Reshaping a nanobody against a Malvaceae disease resistance protein

The nanobody covers a patch of strands on a disease resistance protein from Malvaceae, where a methionine and a phenylalanine lie among arginines, bordered by largely acidic loops. Every structure here is predicted, and every outcome is computed from the modelled interface rather than measured.

The target sequence: MIGRGGSSVSMEYLKVSNFKELFDSSYNLSSLKFLSLMELTELRVIWNGSIQAVNFQNLTELNVGDSISLRYVFSPTIARNLPRLSVLRIFDCEELEQNIENDQTSSQHHLHPICFPSLAEVSIRDCENLKYLFPVTFAHGGILKLKTISLEKVSKLEQVFEGDEANVSKDEEKVIHLPQLTDLKLSELPNLMIFSPVSYHFVSPSLEDLKVGGCPNITTRFSVDSKQSVHAKTQASQSDDETIVEESAAAQGTTWPAGSDISWRAF

The starting nanobody, numbered sequentially along its chain: QVQLQESGGGLVQPGGSLRLSCAASGSTDDILKMGWYRQAPGKQRELVAAITRSGRTKYADSVKGRFTISRDNAKNTVYLQMNSLKPEDTAVYYCTALILDDFREYWGQGTQVTVSS

Modelled complex:
Amino acid sequence: MIGRGGSSVSMEYLKVSNFKELFDSSYNLSSLKFLSLMELTELRVIWNGSIQAVNFQNLTELNVGDSISLRYVFSPTIARNLPRLSVLRIFDCEELEQNIENDQTSSQHHLHPICFPSLAEVSIRDCENLKYLFPVTFAHGGILKLKTISLEKVSKLEQVFEGDEANVSKDEEKVIHLPQLTDLKLSELPNLMIFSPVSYHFVSPSLEDLKVGGCPNITTRFSVDSKQSVHAKTQASQSDDETIVEESAAAQGTTWPAGSDISWRAF
Amino acid sequence: QVQLQESGGGLVQPGGSLRLSCAASGSTDDILKMGWYRQAPGKQRELVAAITRSGRTKYADSVKGRFTISRDNAKNTVYLQMNSLKPEDTAVYYCTALILDDFREYWGQGTQVTVSS
Repeated sequence: MIGRGGSSVSMEYLKVSNFKELFDSSYNLSSLKFLSLMELTELRVIWNGSIQAVNFQNLTELNVGDSISLRYVFSPTIARNLPRLSVLRIFDCEELEQNIENDQTSSQHHLHPICFPSLAEVSIRDCENLKYLFPVTFAHGGILKLKTISLEKVSKLEQVFEGDEANVSKDEEKVIHLPQLTDLKLSELPNLMIFSPVSYHFVSPSLEDLKVGGCPNITTRFSVDSKQSVHAKTQASQSDDETIVEESAAAQGTTWPAGSDISWRAF
Repeated sequence: QVQLQESGGGLVQPGGSLRLSCAASGSTDDILKMGWYRQAPGKQRELVAAITRSGRTKYADSVKGRFTISRDNAKNTVYLQMNSLKPEDTAVYYCTALILDDFREYWGQGTQVTVSS
């Protein structure tokens, strides 16, 4: 006879067909690791103000799909409180405009920056109204574990890292490292203009696979240096002679013209 | 891994009909979406139709009202009924499936559809 002891059963995996049922139950959600929100056509808000952020401290993977009325995924409060989120996958959320709701409390400048300290994979496809992946402030040390970025068929995407009213200064270029990024895919993004604002220079020393295709309007240039680090930089409007230097860069690395298709793999 | 096998292509006169089939096999747990793309010579691939696990559909504007996508979840099979075919529909048609487990889109080898008199 197999007896059941007095130990509680923790829920680690949940697929939701009715979001209200999730939060109207007495389930212990604090152990939840894997959440899939699929086919919730009436869902407009995942985390309203009554949902406690502490219930998602162990959340590791979030999948959101075919939720056609959703306009954002995270409230700012929730986004600040997902210490273990490692995998974010979003698809067919055609009303999604941004991943994180605008912070309505601008006078609270003392809040910690929004970041996903454990985020390793972000994959978004077929989200026609999404305008950017994350604010560029995420790159100030908030996404150091990021390994995979995949953005596909996001027709209104204009920036990967969004810089609101970025001030262009030739004297203050910021170098941002994505030290663990191994895979970058930008595919079928017809309105993508920049990877990041002009003042930012992204360096990915661990990149193994770079694919850019169907991004005809991108002005960001990708290059590989002699140490196999991949660089992404958007130049301010200026004339330069970098086409003359391309032969010497080819001897030490590779630089692609803006808007070109790229299919590159490290050794 | 997932394998996709298309069938049902061929030669048809303008105004005619064809029905394409695509069966998925292998590691087919949690197929989120199946669909059809096409590529004419010298052109980029384009979406023709897609269908989610729940049956929600999306069509390219050029095929709306003429093509119907359907899905048999028990057989992991997607169908494309193509009516009122035009010479512009001539292309290789590719089946696709999006798999939750690895979040990858798998592609078939393609089947030729030719619409000519």

Each mutant is made from the parent sequence, the best design so far, and replaces it only by doing better. Mutations are always in the nanobody.

What happens with K to R at position 33, D to N at 102 and F to Y at 103? Predicted binding is reduced. In CDR3, Y103 hydrogen-bonds to target N63 but leaves target S123, and the backbone of L100 loses its bond to target R89. The added hydroxyl may reseat the ring unfavorably.

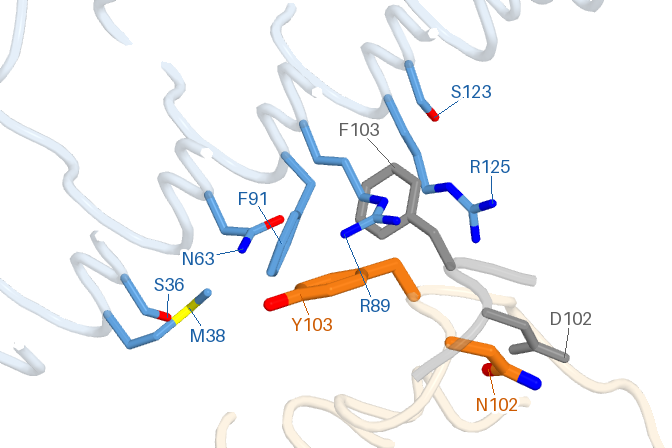
F to Y at 103 and D to N at 102 (old gray, new orange), with target N63, R89 and F91 (blue). Here and below, any dashes link polar atoms that lie close in one sampled model; only those that persist from model to model count as bonds in the text.

How about R to Y at position 53, D to T at 101 and E to I at 105? This mutant comes out behind in the prediction. R53 in CDR2 gives up its salt bridge to target E39, and E105 in CDR3 its bridges to target R125 and K153. Neutral replacements keep some contact but cannot pair charges.

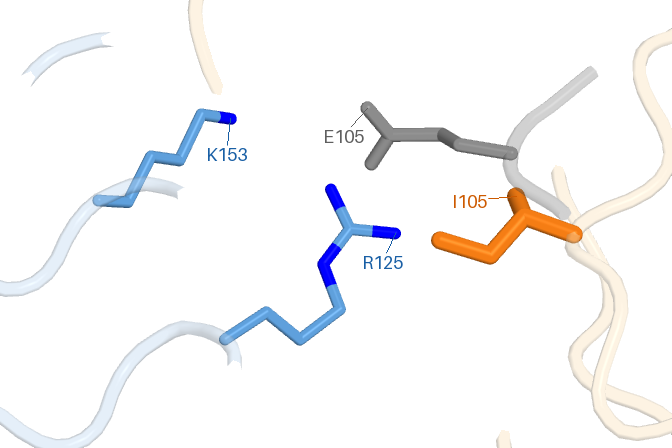
E to I at 105, with target R125 and K153.

What of K to R at position 33, R to G at 53 and K to T at 58? The set is predicted to be harmful. CDR2 loses salt bridges to target E39 and E128. R33 in CDR1 still pairs with target D92 and D126, but nears the like-charged target R125.

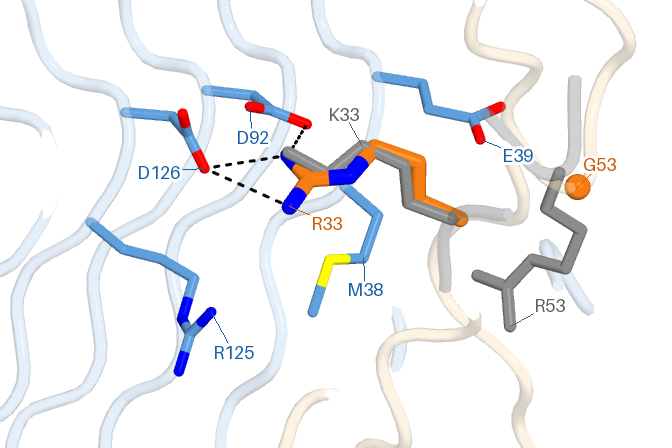
K to R at 33 and R to G at 53, with target E39, D92 and D126.

And K to D at position 58, L to V at 98 and D to L at 101? Binding is less likely, by the model. The bridge to target E128 disappears, and the shorter V98 in CDR3 touches target R125 but no longer reaches target F91.

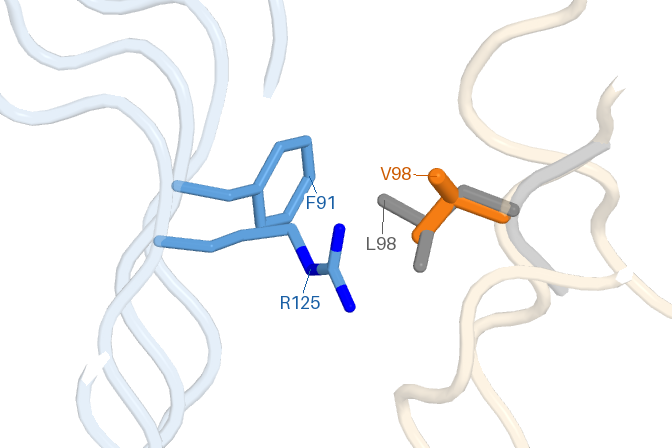
L to V at 98, with target F91 and R125.

What follows from L to A at position 32 and L to F at 98? Predicted binding is improved, and both mutations enter the parent sequence. A32 still touches target F91, F98 spans target F91 and R125 as leucine does, and L100 now meets F91 too. An aromatic face plausibly suits those flat side chains, though the smaller A32 may contribute.

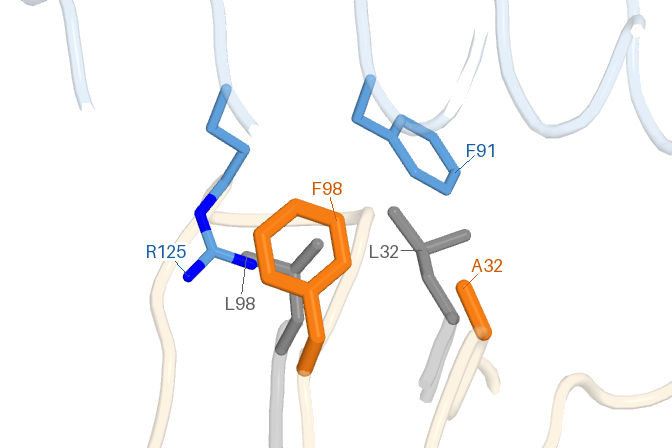
L to F at 98 and L to A at 32, with target F91 and R125.

Where do R to F at position 56, L to I at 100 and F to R at 103 lead? Far behind in the prediction. The model cannot place this nanobody reliably, so its contacts are unknown. Likely costs are removing the charge that pairs with target D66 and E94, and putting arginine where a ring lies against target R89 and R125.

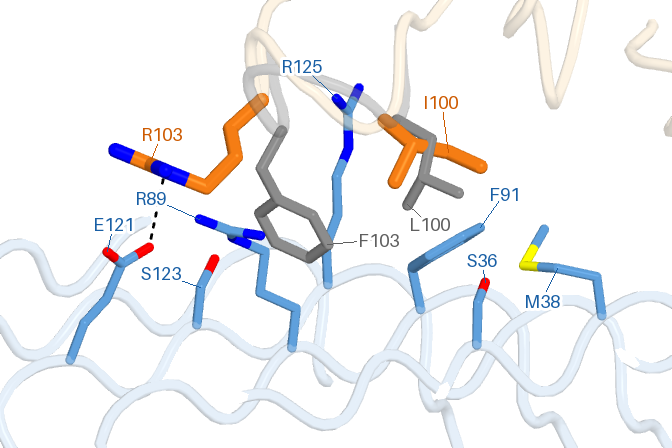
F to R at 103 and L to I at 100, with target R89, F91 and R125.

What about F to T at position 98 with F to W at 103? Predicted binding is greatly reduced. T98 trades packing against target F91 and R125 for a hydrogen bond to R125, W103 spreads toward target M38 and N63, and the nanobody shifts. The larger ring evidently does not rescue the pair.

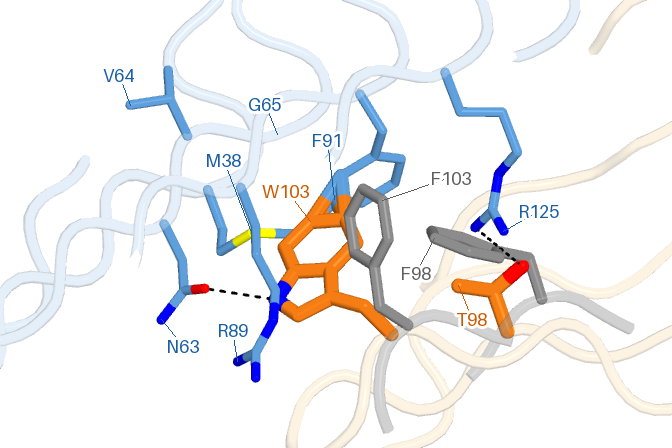
F to W at 103 and F to T at 98, with target M38, N63, F91 and R125.

How do T to K at position 52 and F to I at 98 fare? They are predicted to be very harmful. K52 gains salt bridges to target D66 and E94, but I98 loses target F91. That lost packing may outweigh the new charge pairs, or lysine may itself fit poorly.

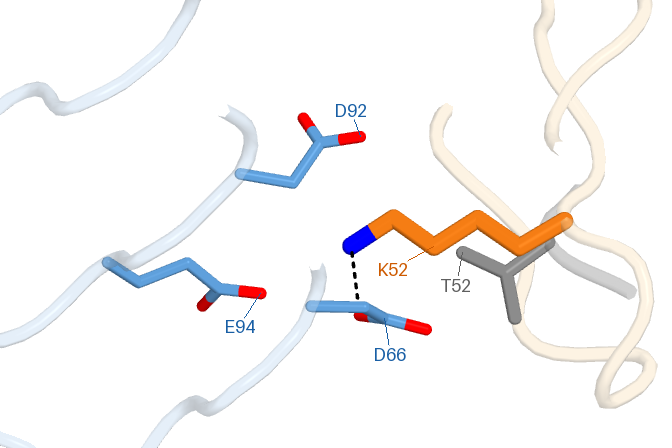
T to K at 52, with target D66, D92 and E94.

What comes of I to T at position 99 and L to W at 100? The mutant comes out ahead in the prediction and becomes the parent sequence. W100 keeps leucine's contacts with target M38 and F91 and adds target N63, while position 99 has no lasting contact either way. Broader coverage of the strands is a likely reason, though neither mutation is tested alone.

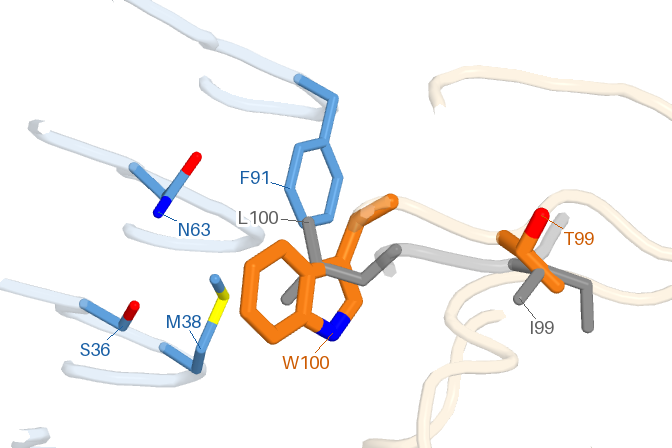
L to W at 100 and I to T at 99, with target M38, N63 and F91.

And S to W at position 54 with W to Y at 100? Predicted binding is reduced. W54 loses serine's hydrogen bond to target D66, and neighboring R53 parts from target E39, perhaps through crowding. Y100 bonds to target K15 but leaves target N63.

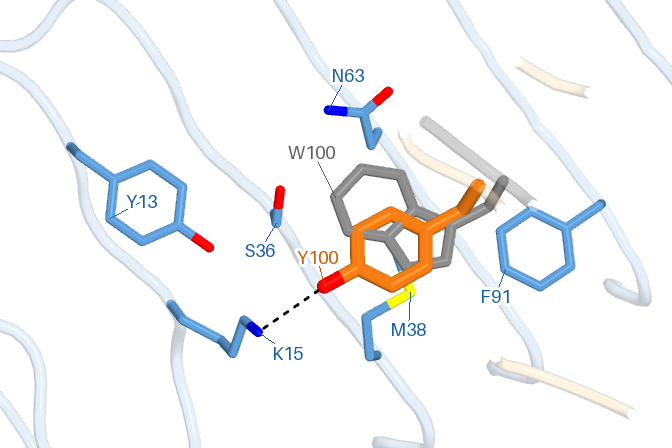
W to Y at 100, with target K15, M38, N63 and F91.

What happens with A to L at position 32, R to G at 53 and F to L at 98? This mutant is far less likely to bind, by the model. The nanobody moves, L32 meets target M38 instead of F91, L98 loses target R125, and glycine cannot keep the salt bridge to target E39.

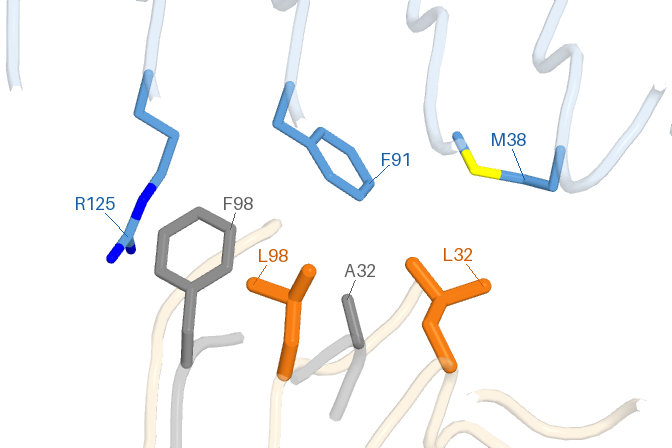
F to L at 98 and A to L at 32, with target M38, F91 and R125.

How about S to Y at position 54 and E to Q at 105? Predicted binding is sharply reduced. Y54 drops the hydrogen bond to target D66, and neutral Q105 only grazes target R125, glutamate's salt-bridge partner. Loosening two separate anchors may explain why the nanobody settles differently.

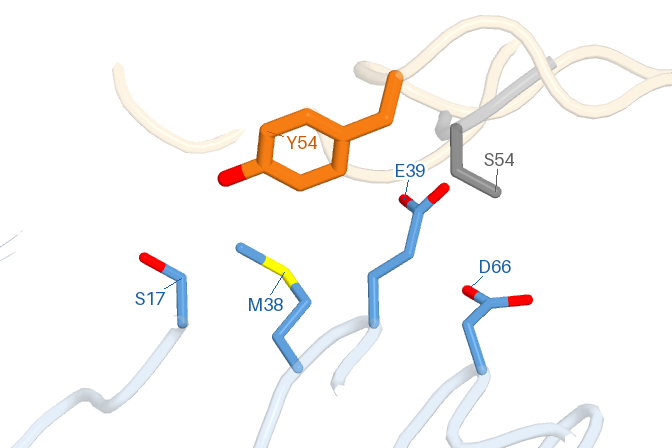
S to Y at 54, with target E39 and D66.

What of D to N at position 30, T to A at 57 and D to N at 102? The set is predicted to be helpful and joins the parent sequence. None of these positions holds a stable contact before or after, so the contacts do not explain the gain.

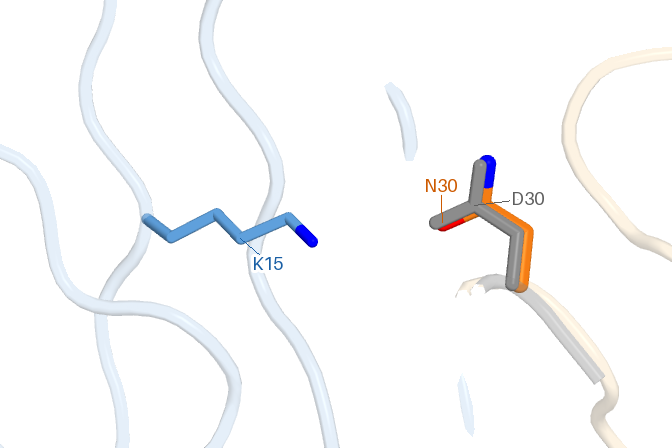
D to N at 30, with target K15.

Where do T to R at position 52 and R to S at 53 leave us? Behind, in the prediction. R52 bridges to target D66, D92 and E94, while S53 holds target E39 by a hydrogen bond instead of a salt bridge. Positive charge at 52 apparently cannot stand in for charge at 53.

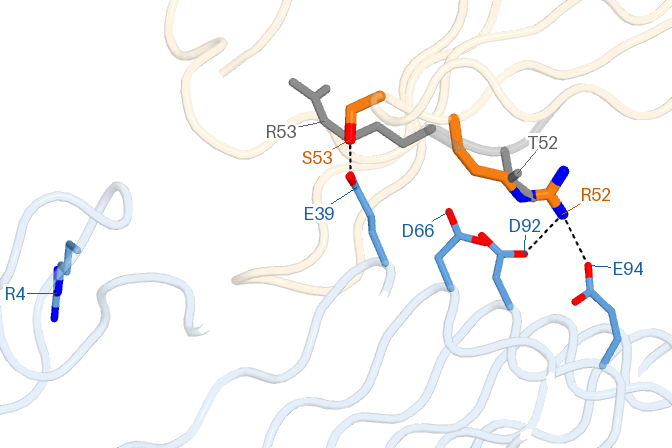
T to R at 52 and R to S at 53, with target E39, D66, D92 and E94.

What follows from N to D at position 30 and F to L at 98? The model makes binding much less likely. D30 pairs with target K15, but L98 loses target R125, and the repositioned nanobody breaks links from K33 to target D126 and from framework Y37 to target K153. Every replacement of F98 accompanies a large drop, suggesting that its ring matters.

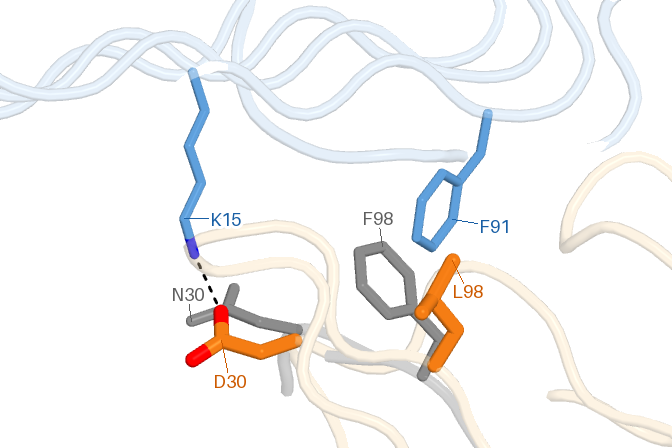
F to L at 98 and N to D at 30, with target K15 and F91 and the old binder laid onto the new pose.

The best design, far ahead of the start in the prediction, carries N30, A32, A57, F98, T99, W100 and N102: QVQLQESGGGLVQPGGSLRLSCAASGSTDNIAKMGWYRQAPGKQRELVAAITRSGRAKYADSVKGRFTISRDNAKNTVYLQMNSLKPEDTAVYYCTAFTWDNFREYWGQGTQVTVSS

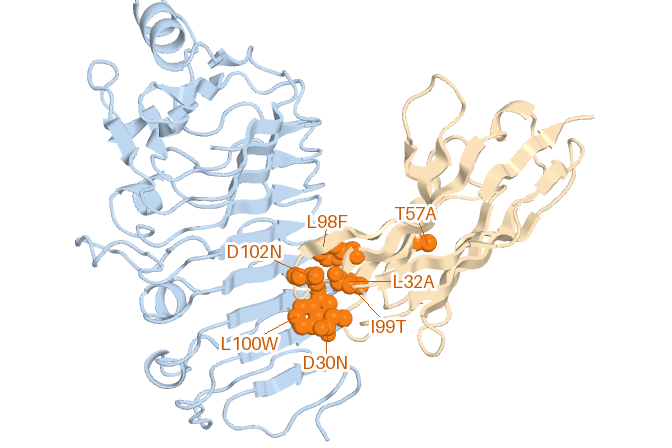
The final complex, with the target pale blue, the nanobody pale orange and its changed side chains as orange spheres.

What, then, does this target want? The predictions favor an aromatic CDR3 over the strands: F98 against target F91 and R125, W100 across target M38, N63 and F91, and F103 against target R89, F91 and R125, with small A32 alongside. Around that center they favor complementary charges: K33 for target D92 and D126, R53 for target E39, R56 for target D66 and E94, K58 for target E128, and E105 for target R125 and K153. Small, polar T52 and S54 sit by target D66.

Since mutations come in groups, the cautions are inferences: avoid shrinking F98, replacing F103, enlarging positions 52 or 54, or removing the paired charges. A new salt bridge does not guarantee better predicted binding.